The starting design is an antibody Fv that sits against helices and loops of its target, a helix-turn-helix transcriptional regulator from Vibrionaceae. All structures and changes in binding described here are predicted, not measured.

Target sequence: MMNTVGKKIEKLRNNAKLTKEALAKKIRVSPGAISKWELEISKPKAESAQKLAEYFKVTLSSLMTDGSNLKTQPQMVSIPYFKYISAAAGSG

Starting design: VH: QVQLVQSGAEVKKPGASVKVSCKAFGYTFTSYEIHWVRQAPGQGLEWVGWIFPKFGITKYAQKFQGRVTMTRDTSISTAYMELSRLRSDDTAVYYCAREMFSGDIYYDDVWGQGTMVTVSS VL: DIQMTQSPSSVSASVGDRVTIACRASQDILNNLNWYQQRPGKAPQLLIYAADSLQSGVPSRFSGSGSGTDFTLTINSLQPEDFATYYCQQMFNDPVTFGGGTKLEIK

This is the structural model for those sequences.
């Protein structure tokens, strides 16, 4: 079964334990639009797709490409190991 | 030319059913929702529900749940609304309308001419 | 459910007048507000979608404004064909709901 944009949106919303109305309020879209996306009647347009991707911390391409798996957005993390590597290594 | 053409006026007795048709011209019928809206004499507009013809998915106003059935025949680009167990307060003009969109904003840009349904004892 | 309240319910005006019709939503609907004109005995016709976007073929004397909960339809320089009933509609969430209508009559 294909992992459609609509199925990914529904999965993300359910995993976050949000109603359509609650998600709509958080990202400032209409609940009617979310319903149409999840029913596969339509796909989110550019602005709404970006809001979804940013809210759920997934890449836009992984959200909007039918058949692809969701991929998390990169996070900035502090990695203590780099402090010690900087002091010891001279790699380019 | 985008157009919706509805079936003719109906006169029914209480307890009967009515089935109104709405034939689409000039656009890809399966790509847009058809909404049904009614208007009792001298009153405002009341939403009945919608159908998405590609998949046959429907949604009905709570008031009509259990009495209304919306269907379609994609081979003739026609939507149907059937209302059962009619009563006198179902007397109204019934409109079909195509839902259009711009981005994620929706609106009913083309309406049928309306079908008068009269329910009298 | 989102309730739509129109005011006034009727207005008397003369040709050439400027008329303003208000519509208030019971909750924030962003710009998901449409306006329709219904002439006697005819189907409604779309005038304005997305609060302020004029439908193709609608005269420029019609304009819409507002966002959130408060919306306005304005008719500049009223013409004889503008005597009709006007409805606002939200399609922000199901169930779709309409305002009660504003009947515009000849003074």
């Amino acid at each position: 079964m294909m992992n459609t944009v609509g199925k990914k949106i529904e999965k993300l919303r359910n995993n976050a334990k949000l109603t359509k109305e609650a998600l709509a309020k958080k990202i400032r879209v209409s609940p009617g639009a979310i319903s149409k996306w999840e029913l596969e009647i339509s796909k989110p347009k550019a602005e709404s797709a970006q809001k979804l991707a940013e809210y759920f911390k997934v890449t836009l391409s992984s959200l909007m490409t039918d058949g692809s798996n969701l991929k998390t957005q990169p996070q900035m993390v502090s990695i203590p190991y780099f402090k010690y590597i900087s002091a010891a290594a001279g790699s380019g | 030319q985008v157009q919706l053409v509805q079936s003719g006026a109906e006169v029914k007795k209480p307890g009967a059913s009515v089935k109104v048709s709405c034939k689409a011209f000039g656009y890809t019928f399966t790509s847009y929702e058809i909404h049904w809206v009614r208007q009792a004499p001298g009153q405002g507009l009341e939403w009945v529900g919608w159908i998405f013809p590609k998949f046959g998915i429907t949604k009905y106003a709570q008031k009509f749940q259990g009495r209304v059935t919306m269907t379609r025949d994609t081979s003739i680009s026609t939507a149907y609304m059937e209302l059962s167990r009619l009563r006198s307060d179902d007397t109204a003009v019934y409109y079909c309308a195509r839902e259009m969109f711009s981005g994620d904003i929706y609106y009913d840009d083309v309406w049928g001419q309306g079908t008068m349904v009269t329910v009298s004892s | 459910d989102i309730q739509m309240t129109q005011s006034p319910s009727s207005v008397s005006a003369s040709v050439g007048d400027r008329v303003t019709i208000a519509c208030r939503a019971s909750q924030d609907i962003l710009n998901n507000l449409n306006w329709y004109q219904q002439r006697p005995g005819k189907a409604p016709q779309l005038l304005i979608y997305a609060a302020d976007s004029l439908q193709s073929g609608v005269p420029s004397r019609f304009s819409g404004s507002g966002s959130g909960t408060d919306f306005t339809l304005t008719i500049n320089s009223l013409q004889p064909e503008d005597f009709a009933t006007y409805y606002c509609q939200q399609m922000f969430n199901d169930p779709v709901t309409f305002g009660g209508g504003t009947k515009l009559e000849i003074k």

Numbering runs sequentially along each chain. Heavy-chain Glu33 and Glu99 form salt bridges with target Lys36, while CDR-H2 rests on target Leu39 and Ile41, and CDR-H3 reaches target Trp37, Lys45 and Ser48. The light chain covers target Arg28 through Gly32. Each step alters the incumbent, the best design so far.

Problem: Heavy-chain Asp104 hydrogen-bonds to target Trp37, Ser48 and the Lys45 backbone. Does changing aspartate 104 to alanine improve complementarity at the interface?

Solution: No, predicted binding worsens greatly, and no reliable pose emerges. A methyl side chain cannot make hydrogen bonds, which probably explains the loss.

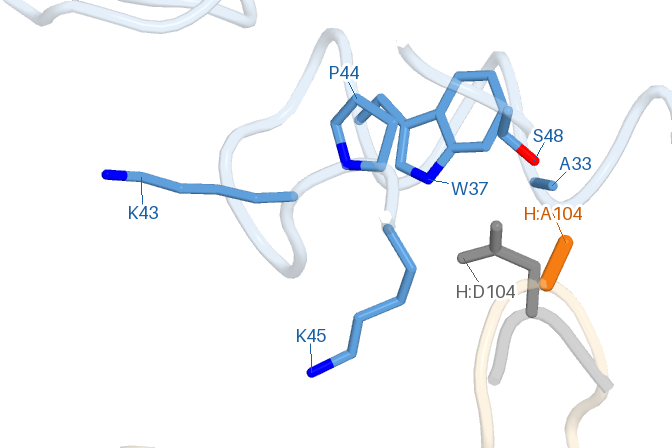
Heavy-chain aspartate 104 (gray) to alanine (orange), with target residues including Trp37, Lys45 and Ser48 in blue. Only one of the repeated predictions is pictured each time, with dashes for its possible hydrogen bonds; the text counts only contacts that most of the models share.

Problem: Consider light-chain phenylalanine 92 to tyrosine. This CDR-L3 residue lies against target Ser30 and Pro31 and shares a backbone hydrogen bond with target Gly32. Does the change raise, lower or preserve binding?

Solution: It raises predicted binding greatly, and the variant becomes the incumbent. Tyrosine adds a hydroxyl but makes the same contacts, so they do not explain the gain.

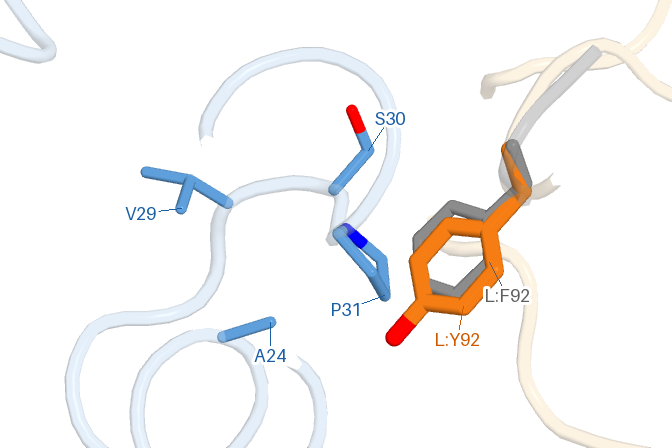
Light-chain phenylalanine 92 to tyrosine, beside target Ser30 and Pro31.

Problem: In CDR-H2, heavy-chain Phe52 touches target Ile41, and heavy-chain Ile57 touches target Leu39. With phenylalanine 52 to threonine and isoleucine 57 to leucine, does the binder become less sticky?

Solution: Yes, it is predicted to be far less sticky, and its placement is uncertain. Losing the ring against target Ile41 may matter, but this step cannot separate the two changes.

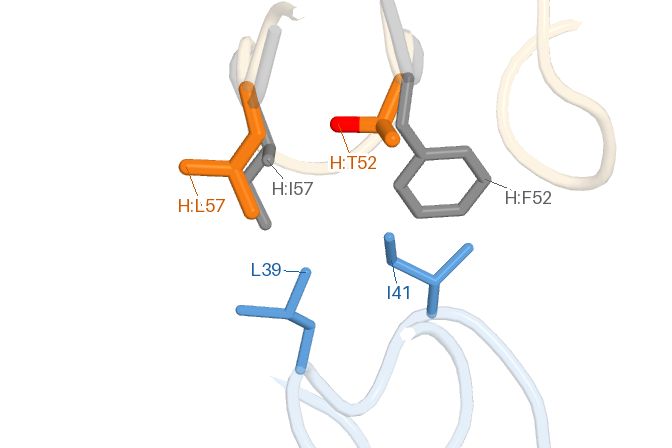
Heavy-chain phenylalanine 52 to threonine and isoleucine 57 to leucine, near target Leu39 and Ile41.

Problem: Heavy-chain phenylalanine 52 to isoleucine alone replaces the ring on target Ile41. Where does this variant land relative to the incumbent?

Solution: Far below it in predicted binding, with no dependable pose. Isoleucine is also hydrophobic, so the ring's shape and reach seem to count.

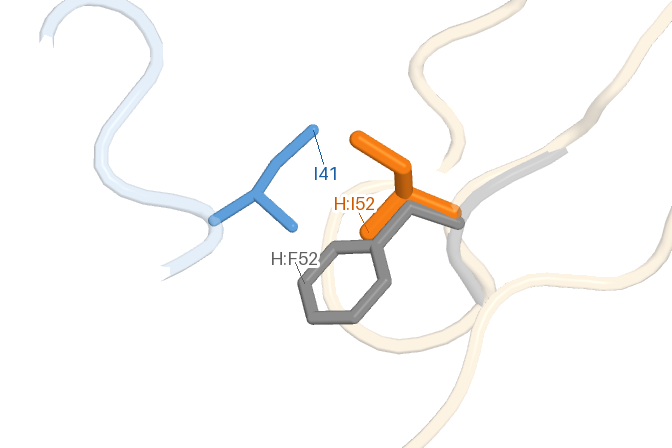
Heavy-chain phenylalanine 52 to isoleucine, overlaid on the earlier pose beside target Ile41.

Problem: Light-chain Asn93, in CDR-L3, rests against target Pro31. Does changing asparagine 93 to tyrosine weaken binding?

Solution: Yes, computed binding falls sharply, and the complex cannot be modelled with confidence. A large ring may not fit here.

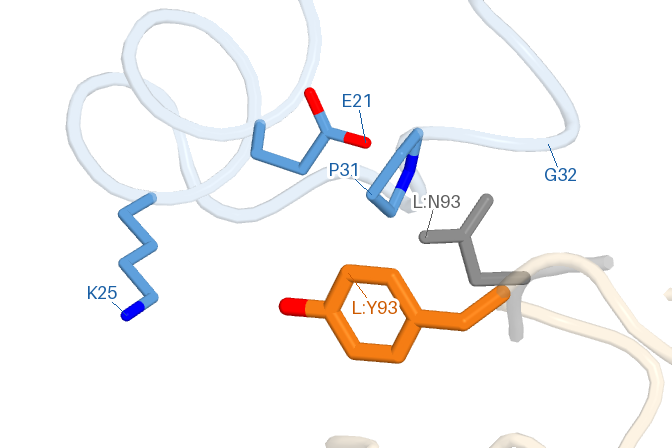
Light-chain asparagine 93 to tyrosine, overlaid on the earlier pose near target Glu21, Lys25 and Pro31.

Problem: True or false: light-chain asparagine 93 to phenylalanine, at the same contact with target Pro31, changes binding very little.

Solution: False; predicted binding deteriorates severely, again without a trustworthy pose. Both rings fare badly, which suggests that tyrosine's hydroxyl is not the trouble.

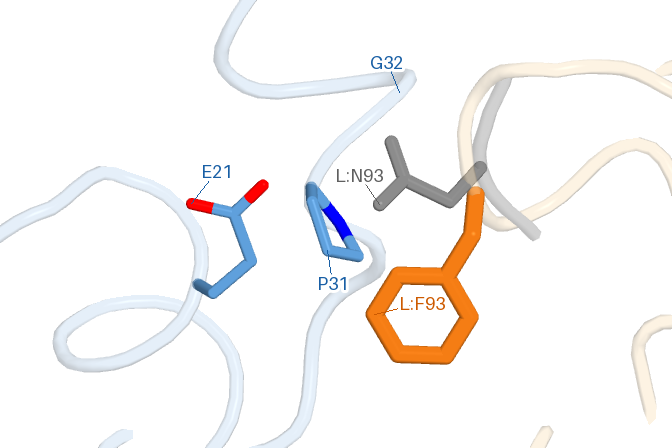
Light-chain asparagine 93 to phenylalanine, overlaid on the earlier pose near target Glu21 and Pro31.

Problem: Heavy-chain Phe55, in CDR-H2, only grazes target Leu39 and Glu40. Does changing phenylalanine 55 to lysine improve complementarity?

Solution: Yes, predicted binding improves, and the change joins light-chain Tyr92 in the incumbent. Lysine forms a salt bridge with target Glu40 and a hydrogen bond to the target Leu39 backbone, so a flexible, positive side chain likely suits this acidic spot. Elsewhere, heavy-chain Glu33 gains packing against target Lys36 and Ile41, heavy-chain Phe101 meets target Ser42, and heavy-chain Trp50 leaves target Ile41.

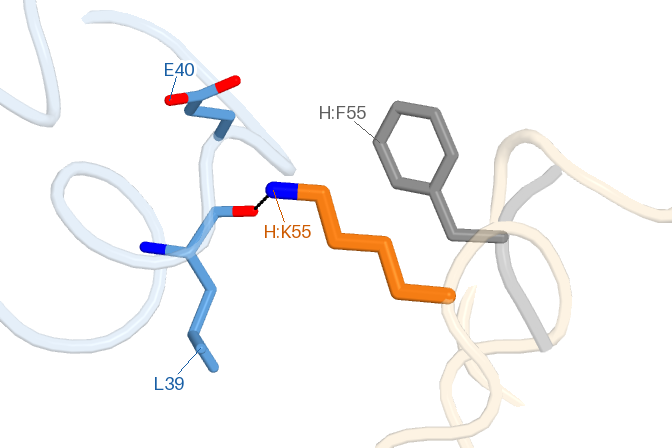
Heavy-chain phenylalanine 55 to lysine, beside target Leu39 and Glu40.

Problem: Consider light-chain asparagine 93 to leucine. In the current incumbent, the asparagine hydrogen-bonds to target Glu21 as well as touching target Pro31. Does binding rise, fall or hold?

Solution: It is predicted to fall. Leucine keeps the proline contact but loses the hydrogen bond, and heavy-chain Ile57 parts from target Leu39. The position appears to prefer a compact polar residue.

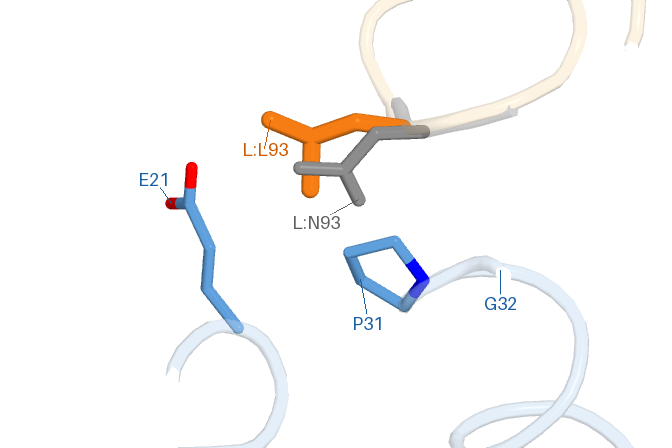
Light-chain asparagine 93 to leucine, near target Glu21 and Pro31.

Problem: Light-chain Tyr92 and Asn93 together contact target Glu21 and Ser30 through Gly32. With tyrosine 92 to leucine and asparagine 93 to isoleucine, is the binder less sticky?

Solution: Yes, much less so by prediction, and no convincing pose is found. A ring and a polar amide disappear together, so either or both could be responsible.

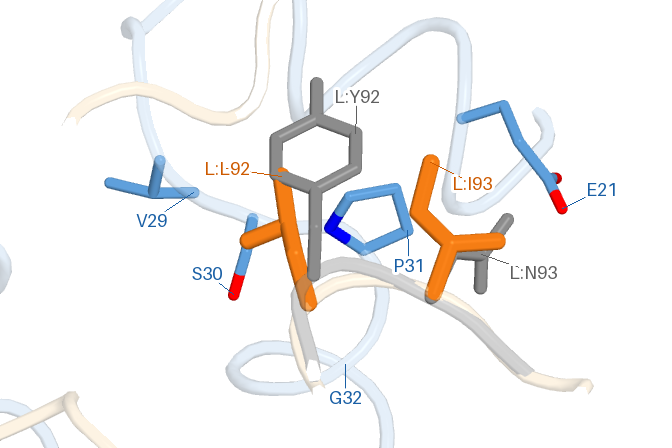
Light-chain tyrosine 92 to leucine and asparagine 93 to isoleucine, overlaid on the earlier pose near target Glu21, Ser30 and Pro31.

Problem: Light-chain tyrosine 92 to threonine replaces the ring lying on target Ser30 and Pro31. Where does this variant land?

Solution: Far below the incumbent in computed binding, with its pose unsettled. Threonine is probably too short to cover that surface, and a hydroxyl alone seems insufficient.

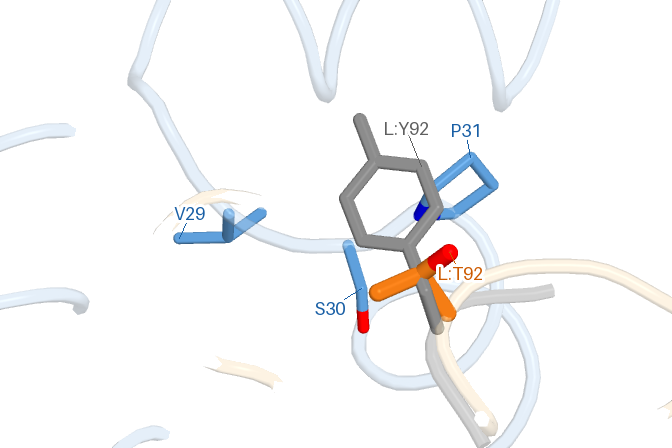
Light-chain tyrosine 92 to threonine, beside target Val29, Ser30 and Pro31.

Problem: Heavy-chain Asp104 still engages target Trp37, Lys45 and Ser48. Does changing aspartate 104 to asparagine weaken binding?

Solution: Yes, modelled binding drops steeply. Asparagine keeps the hydrogen bond to target Ser48 and touches target Ala33, but loses target Trp37 and Lys45. Since the two side chains are similar in size, the site likely needs the carboxylate, with its charge and paired acceptor oxygens.

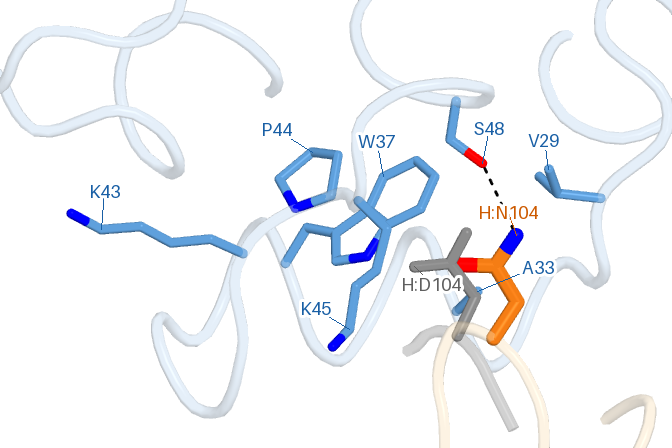
Heavy-chain aspartate 104 to asparagine, among target Ala33, Trp37, Lys45 and Ser48.

Problem: Heavy-chain Phe52 touches target Ile41, while heavy-chain Tyr106 lies on target Ala33 and Lys36 and hydrogen-bonds to target Ser42. True or false: phenylalanine 52 to tyrosine with tyrosine 106 to aspartate changes binding very little.

Solution: False; predicted binding deteriorates greatly. The new tyrosine still meets target Ile41. The aspartate forms a salt bridge with target Lys36 but gives up target Ala33 and Ser42, and among other shifts light-chain Asn93 loses its bond to target Glu21. Another acid beside an already paired lysine may be a poor trade for a ring, though neither change is tested alone.

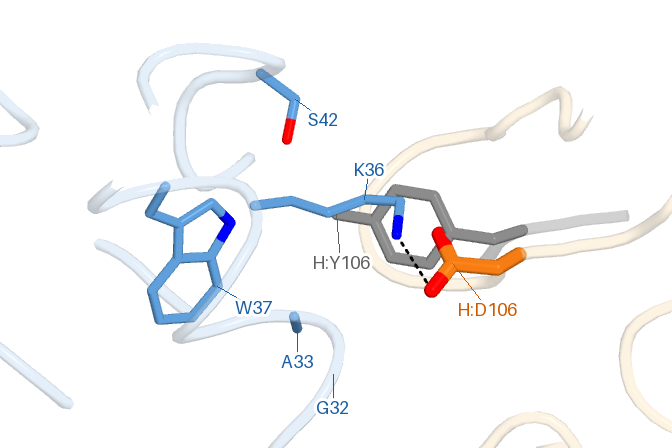
Heavy-chain tyrosine 106 to aspartate, near target Ala33, Lys36 and Ser42.

Problem: Light-chain Leu30, in CDR-L1, leans on target Arg28 and Val29. Does changing leucine 30 to glycine improve complementarity?

Solution: No, predicted binding worsens. Glycine has no side chain and holds no lasting contact with the target, the likely cause. Packing also shifts around heavy-chain Glu33 and Trp50.

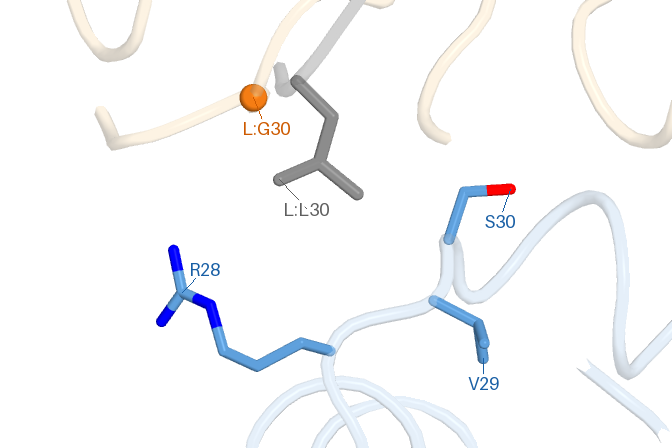
Light-chain leucine 30 to glycine, beside target Arg28 and Val29.

Problem: Consider heavy-chain tryptophan 50 to tyrosine, where the tryptophan now rests on target Leu39. Does it raise, lower or preserve binding?

Solution: It roughly preserves predicted binding, and the incumbent stays. Tyrosine merely brushes target Ser35 and Leu39, suggesting that close packing here contributes little.

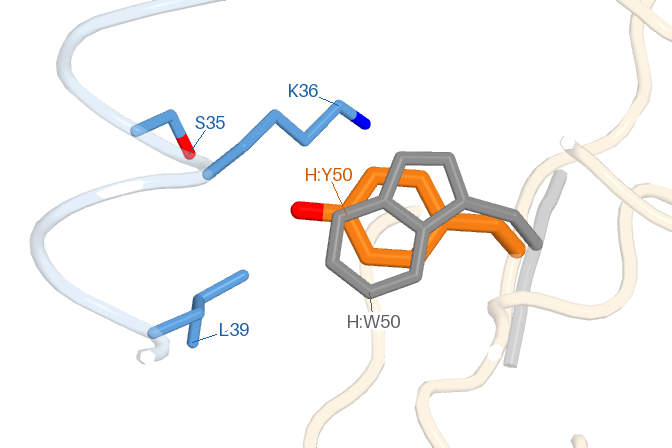
Heavy-chain tryptophan 50 to tyrosine, near target Ser35 and Leu39.

Problem: In CDR-H3, heavy-chain Phe101 touches target Ser42, and heavy-chain Tyr106 contacts target Ala33, Lys36 and Ser42. With phenylalanine 101 to aspartate and tyrosine 106 to tryptophan, does the binder become less sticky?

Solution: No, it is predicted to become stickier, and both changes enter the incumbent. Aspartate forms a salt bridge with target Lys45, while tryptophan covers target Ala33 and Lys36 without the Ser42 bond. Heavy-chain Trp50 moves from target Leu39 back to Ile41, and heavy-chain Glu33 loses some packing. The new charge pair, the broader ring or both may account for the gain.

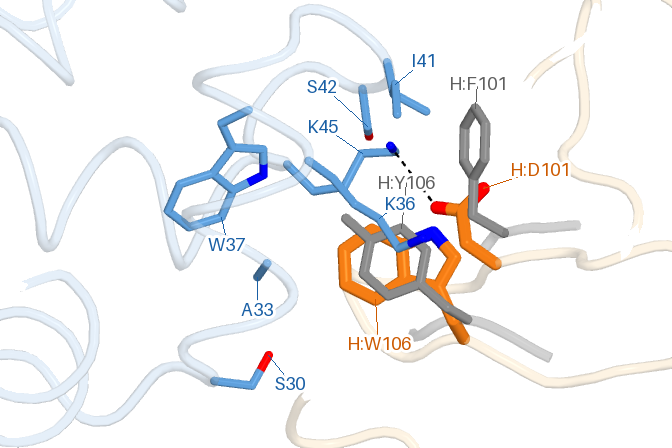
Heavy-chain phenylalanine 101 to aspartate and tyrosine 106 to tryptophan, near target Ala33, Lys36, Ser42 and Lys45.

Problem: Light-chain tyrosine 92 to phenylalanine restores the starting residue against target Ser30 and Pro31. Where does this variant land relative to the incumbent?

Solution: On par in predicted binding, so tyrosine stays. The contacts are unchanged and do not explain why the hydroxyl matters so much in the earlier background and so little here.

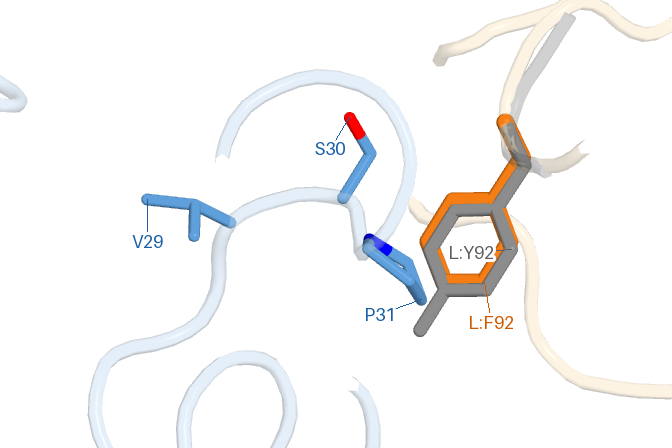
Light-chain tyrosine 92 to phenylalanine, beside target Ser30 and Pro31.

The best design in the series carries light-chain Tyr92 and heavy-chain Lys55, Asp101 and Trp106. It has a confidently modelled interface and ranks far above the start in predicted binding.

Final design: VH: QVQLVQSGAEVKKPGASVKVSCKAFGYTFTSYEIHWVRQAPGQGLEWVGWIFPKKGITKYAQKFQGRVTMTRDTSISTAYMELSRLRSDDTAVYYCAREMDSGDIWYDDVWGQGTMVTVSS VL: DIQMTQSPSSVSASVGDRVTIACRASQDILNNLNWYQQRPGKAPQLLIYAADSLQSGVPSRFSGSGSGTDFTLTINSLQPEDFATYYCQQMYNDPVTFGGGTKLEIK

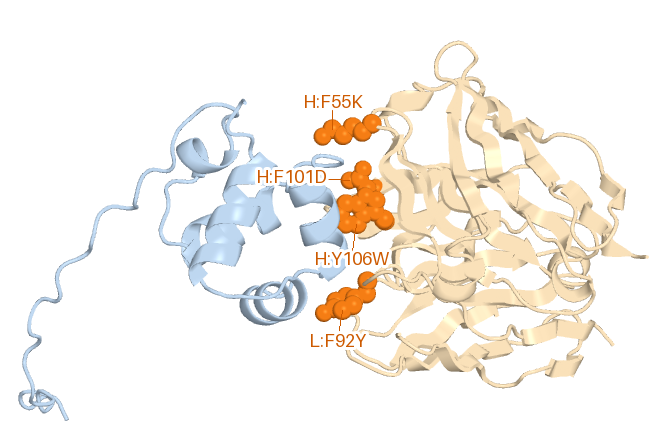
The whole final complex, with the target pale blue, the binder pale orange and side chains that differ from the start as orange spheres.

Against this target, the predictions favor well-placed charges. Heavy-chain 104 needs aspartate facing target Trp37, Lys45 and Ser48, and heavy-chain 55 does better with lysine beside target Glu40. The best design also keeps heavy-chain Glu33 and Glu99 on target Lys36, although neither is varied, and adds heavy-chain Asp101 and Trp106, which are supported only as a pair.

Around these charges, the predictions favor phenylalanine at heavy-chain 52 on target Ile41, an aromatic ring at light-chain 92 over target Ser30 and Pro31, leucine at light-chain 30, and compact, polar asparagine at light-chain 93. Heavy-chain 50 accepts tryptophan or tyrosine. The changes to avoid are neutralizing heavy-chain 104, removing the rings at heavy-chain 52 or light-chain 92, stripping the side chain from light-chain 30, and putting bulky or hydrophobic residues at light-chain 93.